# Nanobody design against Hermansky-Pudlak syndrome 5 protein

The target was Hermansky-Pudlak syndrome 5 protein from Entelegynae, possibly a single domain of it.

Target sequence: MATGGICPPRISYILAELEDVDAVFAPIKTASRVKYTCFDVSRHYVVFGTNAGGVIFLQNDTLSYIKTVTAKEGPVCQVALSPDENVVAFATR

Starting nanobody, numbered sequentially along the chain: QVQLVESGGGLVQAGGSLRLSCAASGFTVSSHNMHWYRQAPGKEREWVAAIRANGGKTHYADSVKGRFTISRDNAKNTVYLQMNSLKPEDTAVYYCNVISFSGDFEIDNYWGQGTQVTVSA

Here is the predicted structure of the unmutated complex.
């Protein structure tokens, strides 16, 4: 399954409100393939922090793609959703 | 390898019907959750419908409930979107999608090229 991410001491933590985060619209591609290093599950979401610098959001019950949020600072190594699902925190390298 | 090819789009008058097809290769549609999305010009891509792998349970966005039906034909490895009572607001490029997970911590996200649906007043 998923592994917990381990971040080096020099990391950046980003807090973003889910409704305010600019979704990085994924280009229309026939395929994309990324590795994830961390994930979190909440009532409505499954989120994956990826080595490509994005956090992928899926709907929990359908596993439908919602959006990818780009950290802009590098690969994501930790991700967490707030209990009320209004905020996502992620650490980048 | 994995390929999704949408077809069946076209121009239709409001109130009319269309059936979209998504022919899949490189995997078995019955073993995956399959999705339809749409994107109107200048708007974000919007989820429309899903059919689950096991049991075939279906899910719909509120804007299409009662008018659209997702289904699949496992023998043809094809997913369908039957669209009835079409409105101009349904005008969009419609995309078929699958997200696949592997045991080596990979997420594969596959999309078709899309098929245009245009609903005239």

All structures and outcomes here were computed from predicted interfaces, and none was measured.

## 1. Arginine 52 to asparagine

The binder's Arg52, in CDR2, hydrogen-bonded to the backbone of target Asp61. With asparagine there, predicted engagement was impaired relative to the starting design, which stayed the baseline. The variant could not be placed reliably on the target. The shorter, neutral side chain probably could not reach that loop.

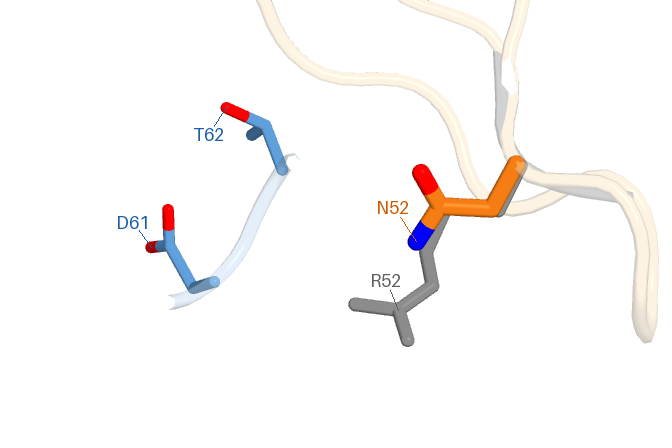
Arginine 52 to asparagine, overlaid on the earlier pose, with the old side chain gray, the new one orange and target Asp61 and Thr62 blue. Dashes in these pictures mark polar contacts in a single prediction; only those that persist from model to model count as bonds in the text.

## 2. Asparagine 33 to glycine

In the binder's CDR1, Asn33 only grazed target Thr62 and Leu63. Predicted affinity with glycine was far lower than the baseline's, and no dependable pose emerged. Such light contact hardly explained the loss, although glycine may have loosened CDR1.

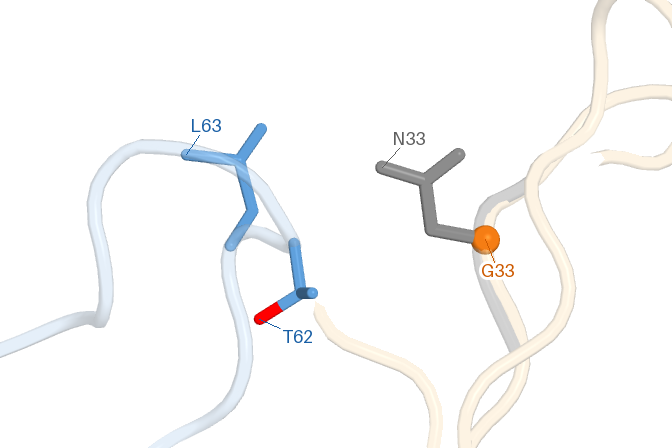
Asparagine 33 to glycine, overlaid on the earlier pose beside target Thr62 and Leu63.

## 3. Glycine 55 to aspartate

The binder's Gly55, in CDR2, had no lasting contact with the target. Modelled in complex, the aspartate variant appeared to bind more strongly and became the baseline.

Asp55 made no steady contact either, but hydrogen bonds appeared from binder Asn33 to the backbone of target Thr62, and from binder His35 and Trp47 to target Ser64. The benefit was presumably indirect, perhaps through the shape of CDR2.

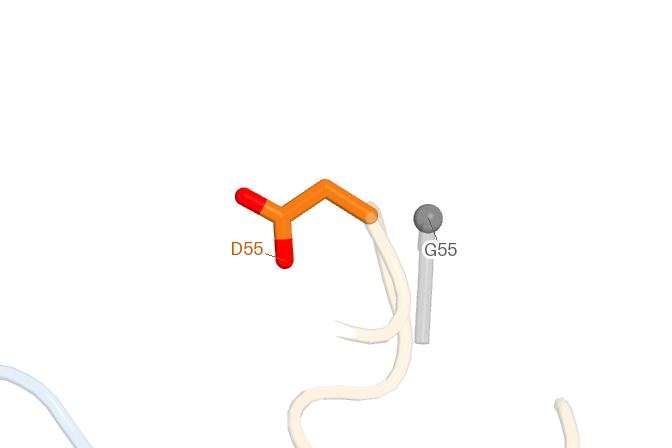
Glycine 55 to aspartate, with no target residue near enough to draw.

## 4. Arginine 52 to proline and asparagine 109 to aspartate

Binder Arg52 now only brushed target Asp61, while Asn109, in CDR3, shared a backbone hydrogen bond with target Ser32. With both changes, predicted affinity fell sharply and the pose became uncertain. Proline may have distorted CDR2, or aspartate may have put a charge too near the target's Tyr65 ring; the round could not separate them.

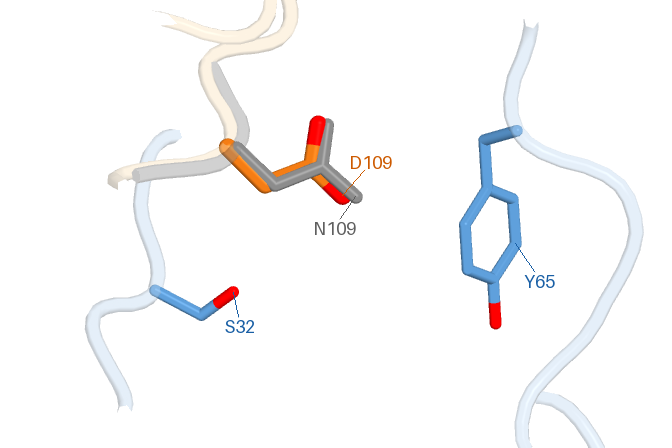
Asparagine 109 to aspartate, overlaid on the earlier pose near target Ser32 and Tyr65.

## 5. Asparagine 109 to leucine

This round altered only binder Asn109, the backbone partner of target Ser32. The prediction for leucine was that binding went down, so the baseline stood. Leu109 kept the backbone bond and added packing against target Tyr65, which left the decline unexplained by its contacts.

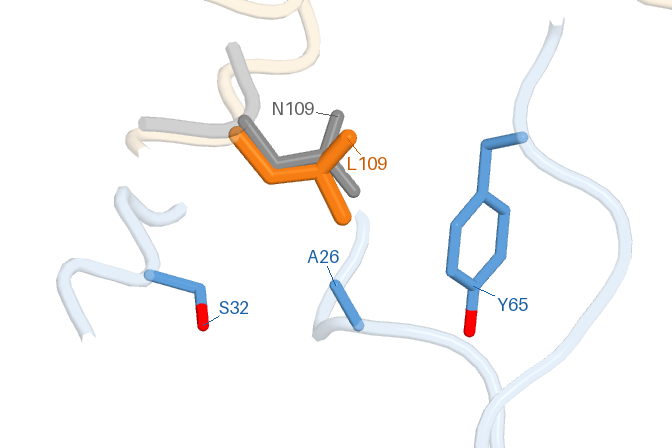
Asparagine 109 to leucine, with target Ala26, Ser32 and Tyr65.

## 6. Asparagine 33 to aspartate

In this baseline, binder Asn33 hydrogen-bonded to the backbone of target Thr62. The aspartate variant built from it was predicted to be much the weaker binder, and its placement was unreliable. Aspartate has nearly the same shape, so the likely problem was trading a neutral hydrogen-bond donor for a negative charge.

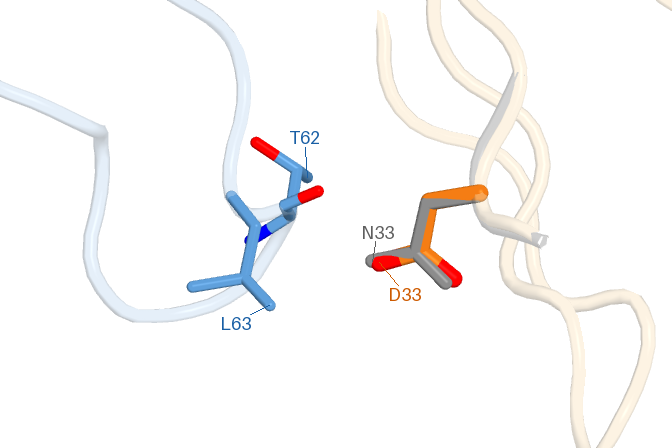
Asparagine 33 to aspartate, overlaid on the earlier pose beside target Thr62 and Leu63.

## 7. Aspartate 104 to threonine and asparagine 109 to aspartate

In the binder's CDR3, Asp104 formed a salt bridge with target Lys35, and Asn109 paired with the Ser32 backbone. Together, the changes severely impaired predicted engagement, leaving no trustworthy pose. Threonine could not supply the salt bridge, but Asp109 had also featured in round 4, so either could have been responsible.

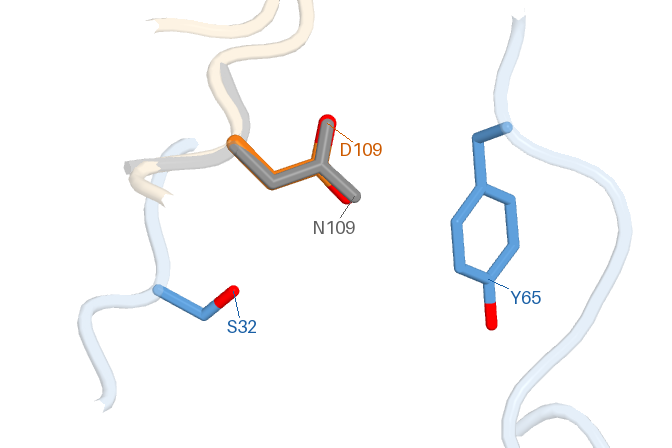
Asparagine 109 to aspartate, laid onto the earlier pose with target Ser32 and Tyr65.

## 8. Asparagine 33 to phenylalanine and phenylalanine 105 to glutamate

Binder Asn33 bonded to the target's Thr62 backbone, while Phe105, in CDR3, lay against target Tyr36 and paired with its backbone. Computed affinity for the double variant was far below the baseline's, with no settled pose. A bulky ring may have crowded the Thr62 loop, and glutamate gave up aromatic packing, but neither effect was isolated.

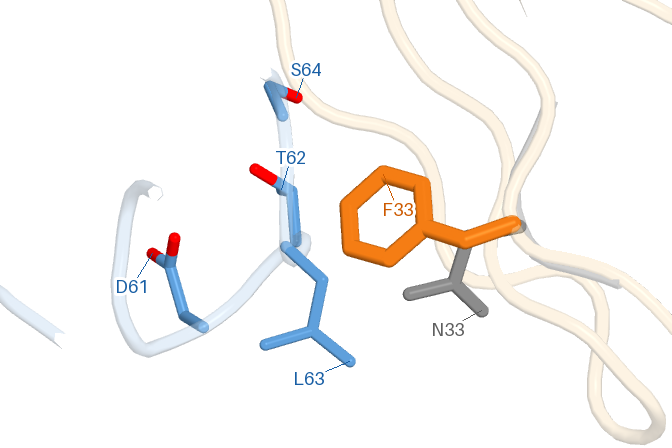
Asparagine 33 to phenylalanine, overlaid on the earlier pose near target Asp61, Thr62, Leu63 and Ser64.

## 9. Glutamate 106 to aspartate and asparagine 109 to isoleucine

The binder's Glu106, in CDR3, rested against target Arg33 and Lys35 and formed a salt bridge with Arg33. Binder Asn109 had its backbone bond to target Ser32. In the model, this variant seemed the stronger binder, and both changes entered the baseline.

Asp106 formed its salt bridge with Lys35 instead, and Ile109 kept the backbone bond while packing on target Tyr65. Binder Trp47 gained contact with target Thr62, although the hydrogen bonds acquired in round 3 disappeared. The new charge pairing or isoleucine's shape may have helped. Neither could be credited alone, especially as leucine had also reached Tyr65 without benefit.

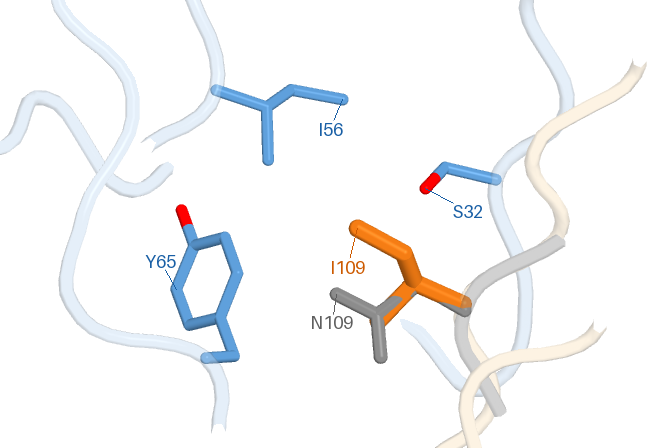
Asparagine 109 to isoleucine, with target Ser32, Ile56 and Tyr65.

## 10. Phenylalanine 101 to tyrosine

The binder's Phe101, in CDR3, packed against Phe48 and Leu58 on the target's strands. With tyrosine, predicted affinity dropped steeply. Tyr101 made only glancing contact with those residues, suggesting that this hydrophobic patch could not accommodate a polar hydroxyl.

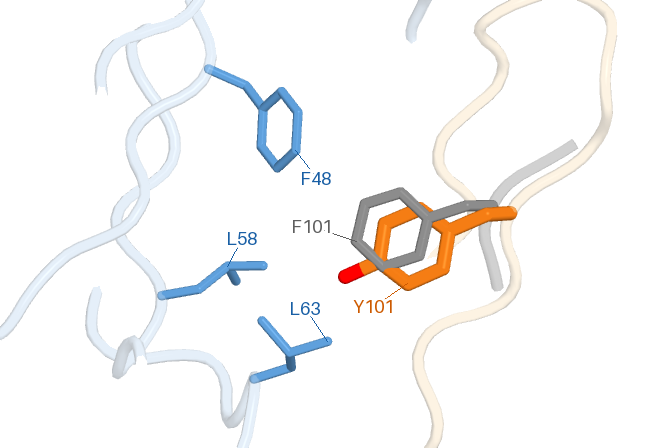
Phenylalanine 101 to tyrosine, with target Phe48, Leu58 and Leu63.

## 11. Aspartate 104 to serine

Binder Asp104 now hydrogen-bonded to target Lys35 through its own backbone. For serine, the computed verdict was that binding went far down. Ser104 retained that bond, so the contacts did not account for the result. Losing a negative charge near the lysine was a plausible cause, consistent with round 7.

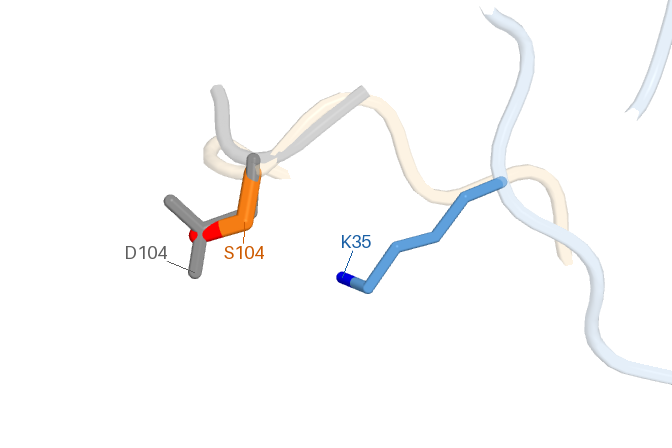
Aspartate 104 to serine, with target Lys35.

## 12. Aspartate 108 to threonine

The binder's Asp108, in CDR3, sat against target Arg33 and formed a salt bridge with it. The threonine variant was predicted to bind far more weakly than the baseline and had no reliable pose. A neutral side chain could not replace the charge pairing, which probably helped anchor CDR3.

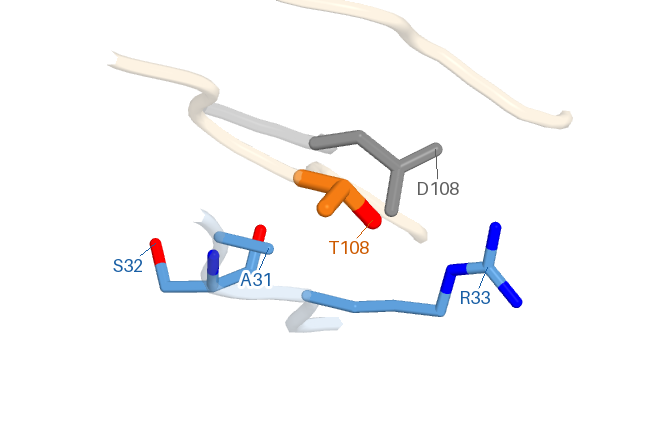
Aspartate 108 to threonine, overlaid on the earlier pose near target Ala31, Ser32 and Arg33.

## 13. Tyrosine 110 to isoleucine

Binder Tyr110, at the end of CDR3, lay against target Ala31. With isoleucine in its place, predicted engagement was greatly impaired.

The pose shifted, and Ile110 only skimmed target Thr30. Binder Val2, Phe27 and His32 met target Ile28, while binder Arg45, Phe101 and Asp108 lost their packing on target Ile28, Leu58 and Arg33, respectively. The broad ring may have helped set the binder's orientation.

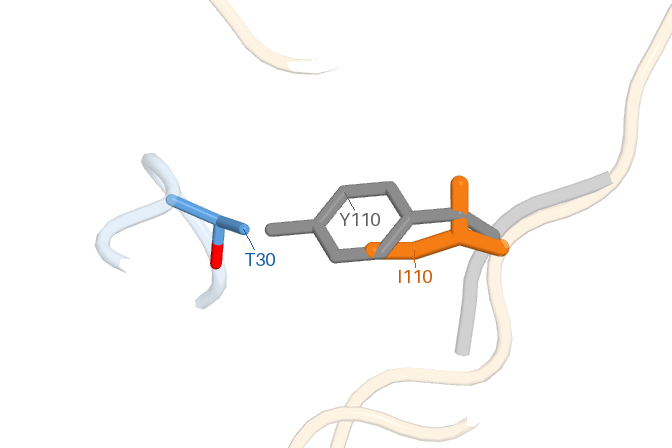
Tyrosine 110 to isoleucine near target Thr30, with the old binder laid onto the new pose.

## 14. Histidine 35 to leucine

The binder's His35, in CDR1, packed against target Thr62 and Ser64. Modelled affinity with leucine was far lower than the baseline's, and the binder's position was poorly determined. These hydroxyl-bearing neighbours probably suited a polar side chain better than a purely hydrophobic one.

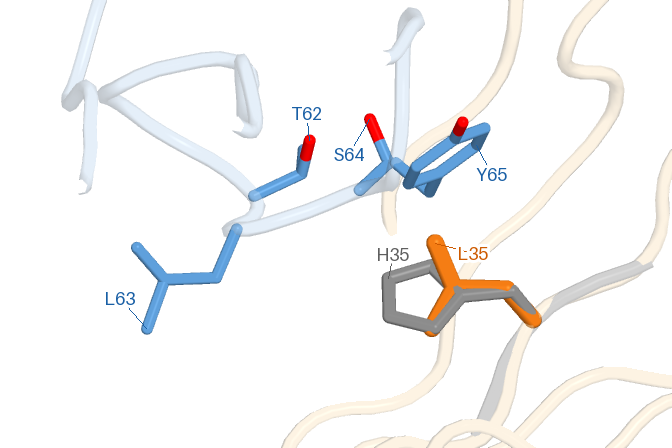
Histidine 35 to leucine, overlaid on the earlier pose near target Thr62, Leu63, Ser64 and Tyr65.

## 15. Asparagine 33 to glutamate

Binder Asn33 was again in only slight contact with target Thr62 and Leu63. The modelled glutamate variant looked a much weaker binder, without a convincing pose. With glycine and aspartate also faring badly, the position seemed to need asparagine's combination of modest size and a neutral amide.

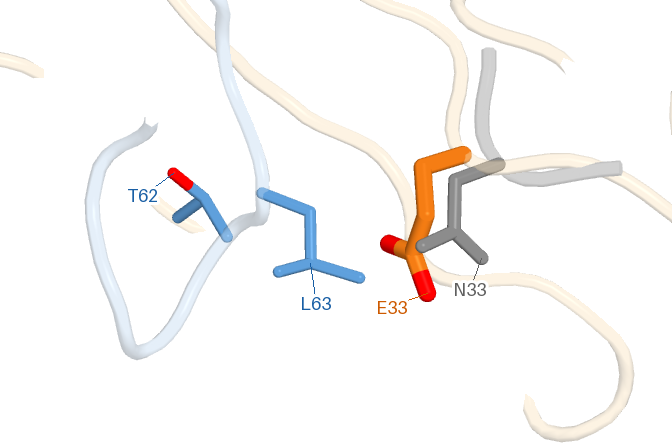
Asparagine 33 to glutamate, with target Thr62 and Leu63.

## 16. Tyrosine 110 to glycine

This change removed the binder side chain that rested on target Ala31. Predicted affinity fell a long way, and no clear pose remained. Together with the isoleucine result, this suggested that the ring mattered, perhaps supporting CDR3 as well as touching the target.

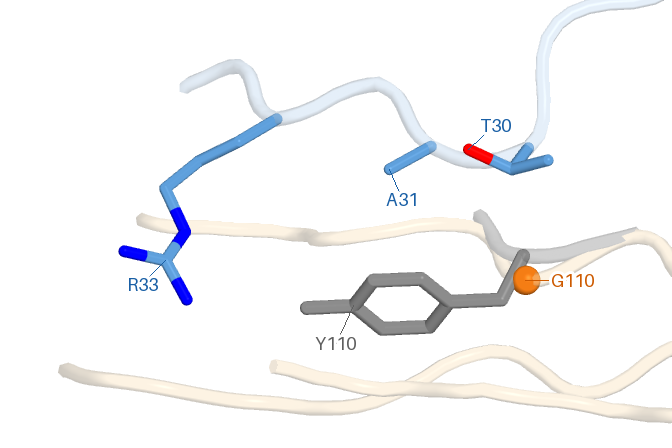
Tyrosine 110 to glycine, overlaid on the earlier pose near target Thr30, Ala31 and Arg33.

## 17. Isoleucine 109 to phenylalanine

Binder Ile109 paired with the backbone of target Ser32 and packed on Tyr65. With phenylalanine, computed binding went up, and the variant became the baseline.

Phe109 kept those contacts and also reached target Ile56. Binder Asn33 and His35 regained their hydrogen bonds to target Thr62 and Ser64, and binder Arg45 packed on target Phe25. Meanwhile, binder Trp47, Ile107 and Trp111 lost packing on target Thr62, Ile56 and Tyr65, respectively. The ring probably filled the space between Ile56 and Tyr65 better than either branched aliphatic side chain.

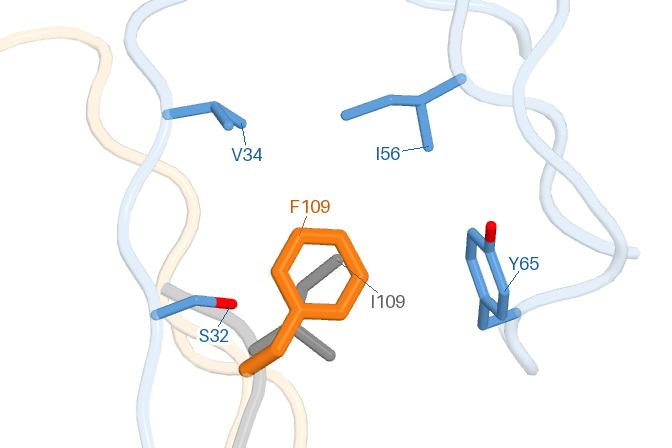
Isoleucine 109 to phenylalanine, with target Ser32, Val34, Ile56 and Tyr65.

## 18. Histidine 35 to glutamine and aspartate 108 to arginine

Binder His35 touched and hydrogen-bonded to target Ser64, and binder Asp108 held its salt bridge with target Arg33. The variant carrying both changes was predicted to be far weaker than the baseline.

Gln35 preserved the Ser64 contacts, whereas Arg108 lay against Arg33, bringing like charges together. Binder Asp106 gained packing on target Lys35, but binder Arg52 lost its bond to target Asp61, and binder Arg45 and Trp111 came away from target Phe25. Repulsion was the likelier cause, in keeping with round 12, although glutamine was not tested alone.

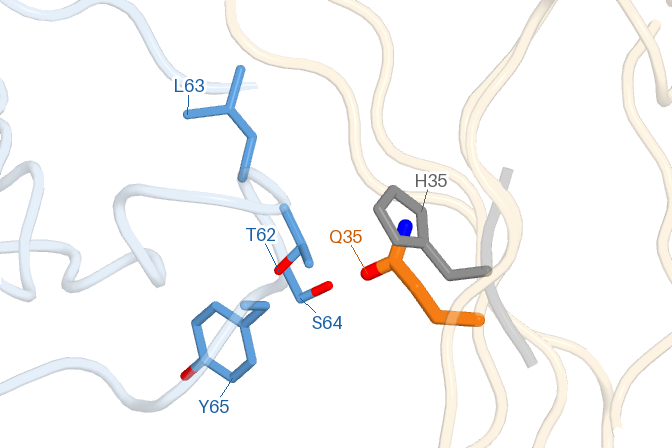
Histidine 35 to glutamine, with target Thr62, Leu63, Ser64 and Tyr65.

## 19. Phenylalanine 109 to aspartate

Binder Phe109 packed on target Ile56 and Tyr65 while pairing with the Ser32 backbone. Aspartate heavily impaired predicted engagement and left the pose in doubt. It probably forced a charge into a hydrophobic site, which may also have contributed in rounds 4 and 7.

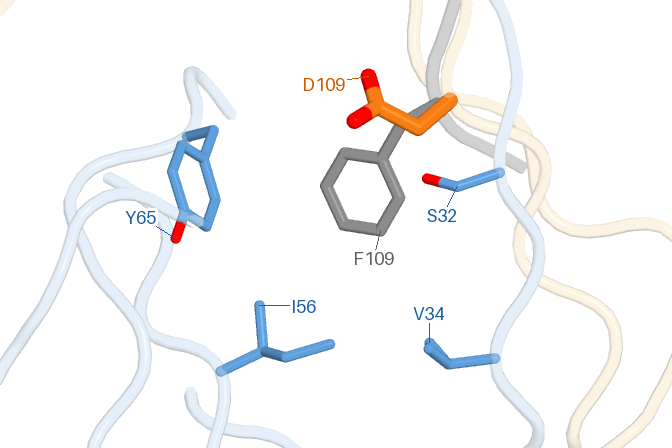
Phenylalanine 109 to aspartate, overlaid on the earlier pose near target Ser32, Val34, Ile56 and Tyr65.

## What the predictions favored

The best design was the baseline from round 17, carrying glycine 55 to aspartate, glutamate 106 to aspartate and, by way of isoleucine, asparagine 109 to phenylalanine. It was predicted to bind far better than the starting nanobody, with a confidently modelled interface.

Final sequence: QVQLVESGGGLVQAGGSLRLSCAASGFTVSSHNMHWYRQAPGKEREWVAAIRANDGKTHYADSVKGRFTISRDNAKNTVYLQMNSLKPEDTAVYYCNVISFSGDFDIDFYWGQGTQVTVSA

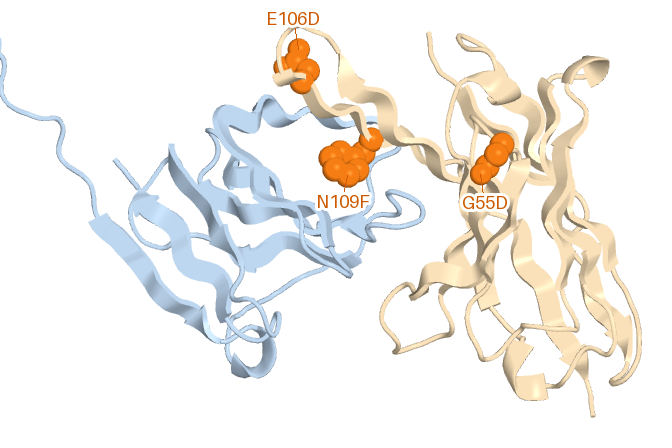
The whole final complex, with the target pale blue, the binder pale orange and side chains that differ from the start as orange spheres.

The predictions favored a CDR3 running along the target's strand, with the backbones of binder Phe105, Ile107, Phe109 and framework Trp111 bonded to target Tyr36, Val34, Ser32 and Thr30. Its side chains alternated in character. Acids at binder positions 104, 106 and 108 suited target Arg33 and Lys35, while hydrophobic residues at 105, 107 and 109 covered target Val34, Tyr36, Phe48, Ile56 and Tyr65. Phenylalanine was preferred at 109 and 101, and tyrosine at 110.

Against the target loop from Asp61 to Ser64, the models favored hydrogen-bonding side chains: binder Asn33, His35, Trp47 and Arg52, apparently helped indirectly by Asp55. Framework Tyr37, Arg45 and Trp111 added packing around target Phe25.

The predictions argued against replacing binder Asn33, shortening Arg52, neutralizing Asp104 or Asp108, and removing the ring at 110. They also disfavored leucine at 35 or 109, a hydroxyl at 101, a negative charge at 109 and, probably, a positive charge facing target Arg33.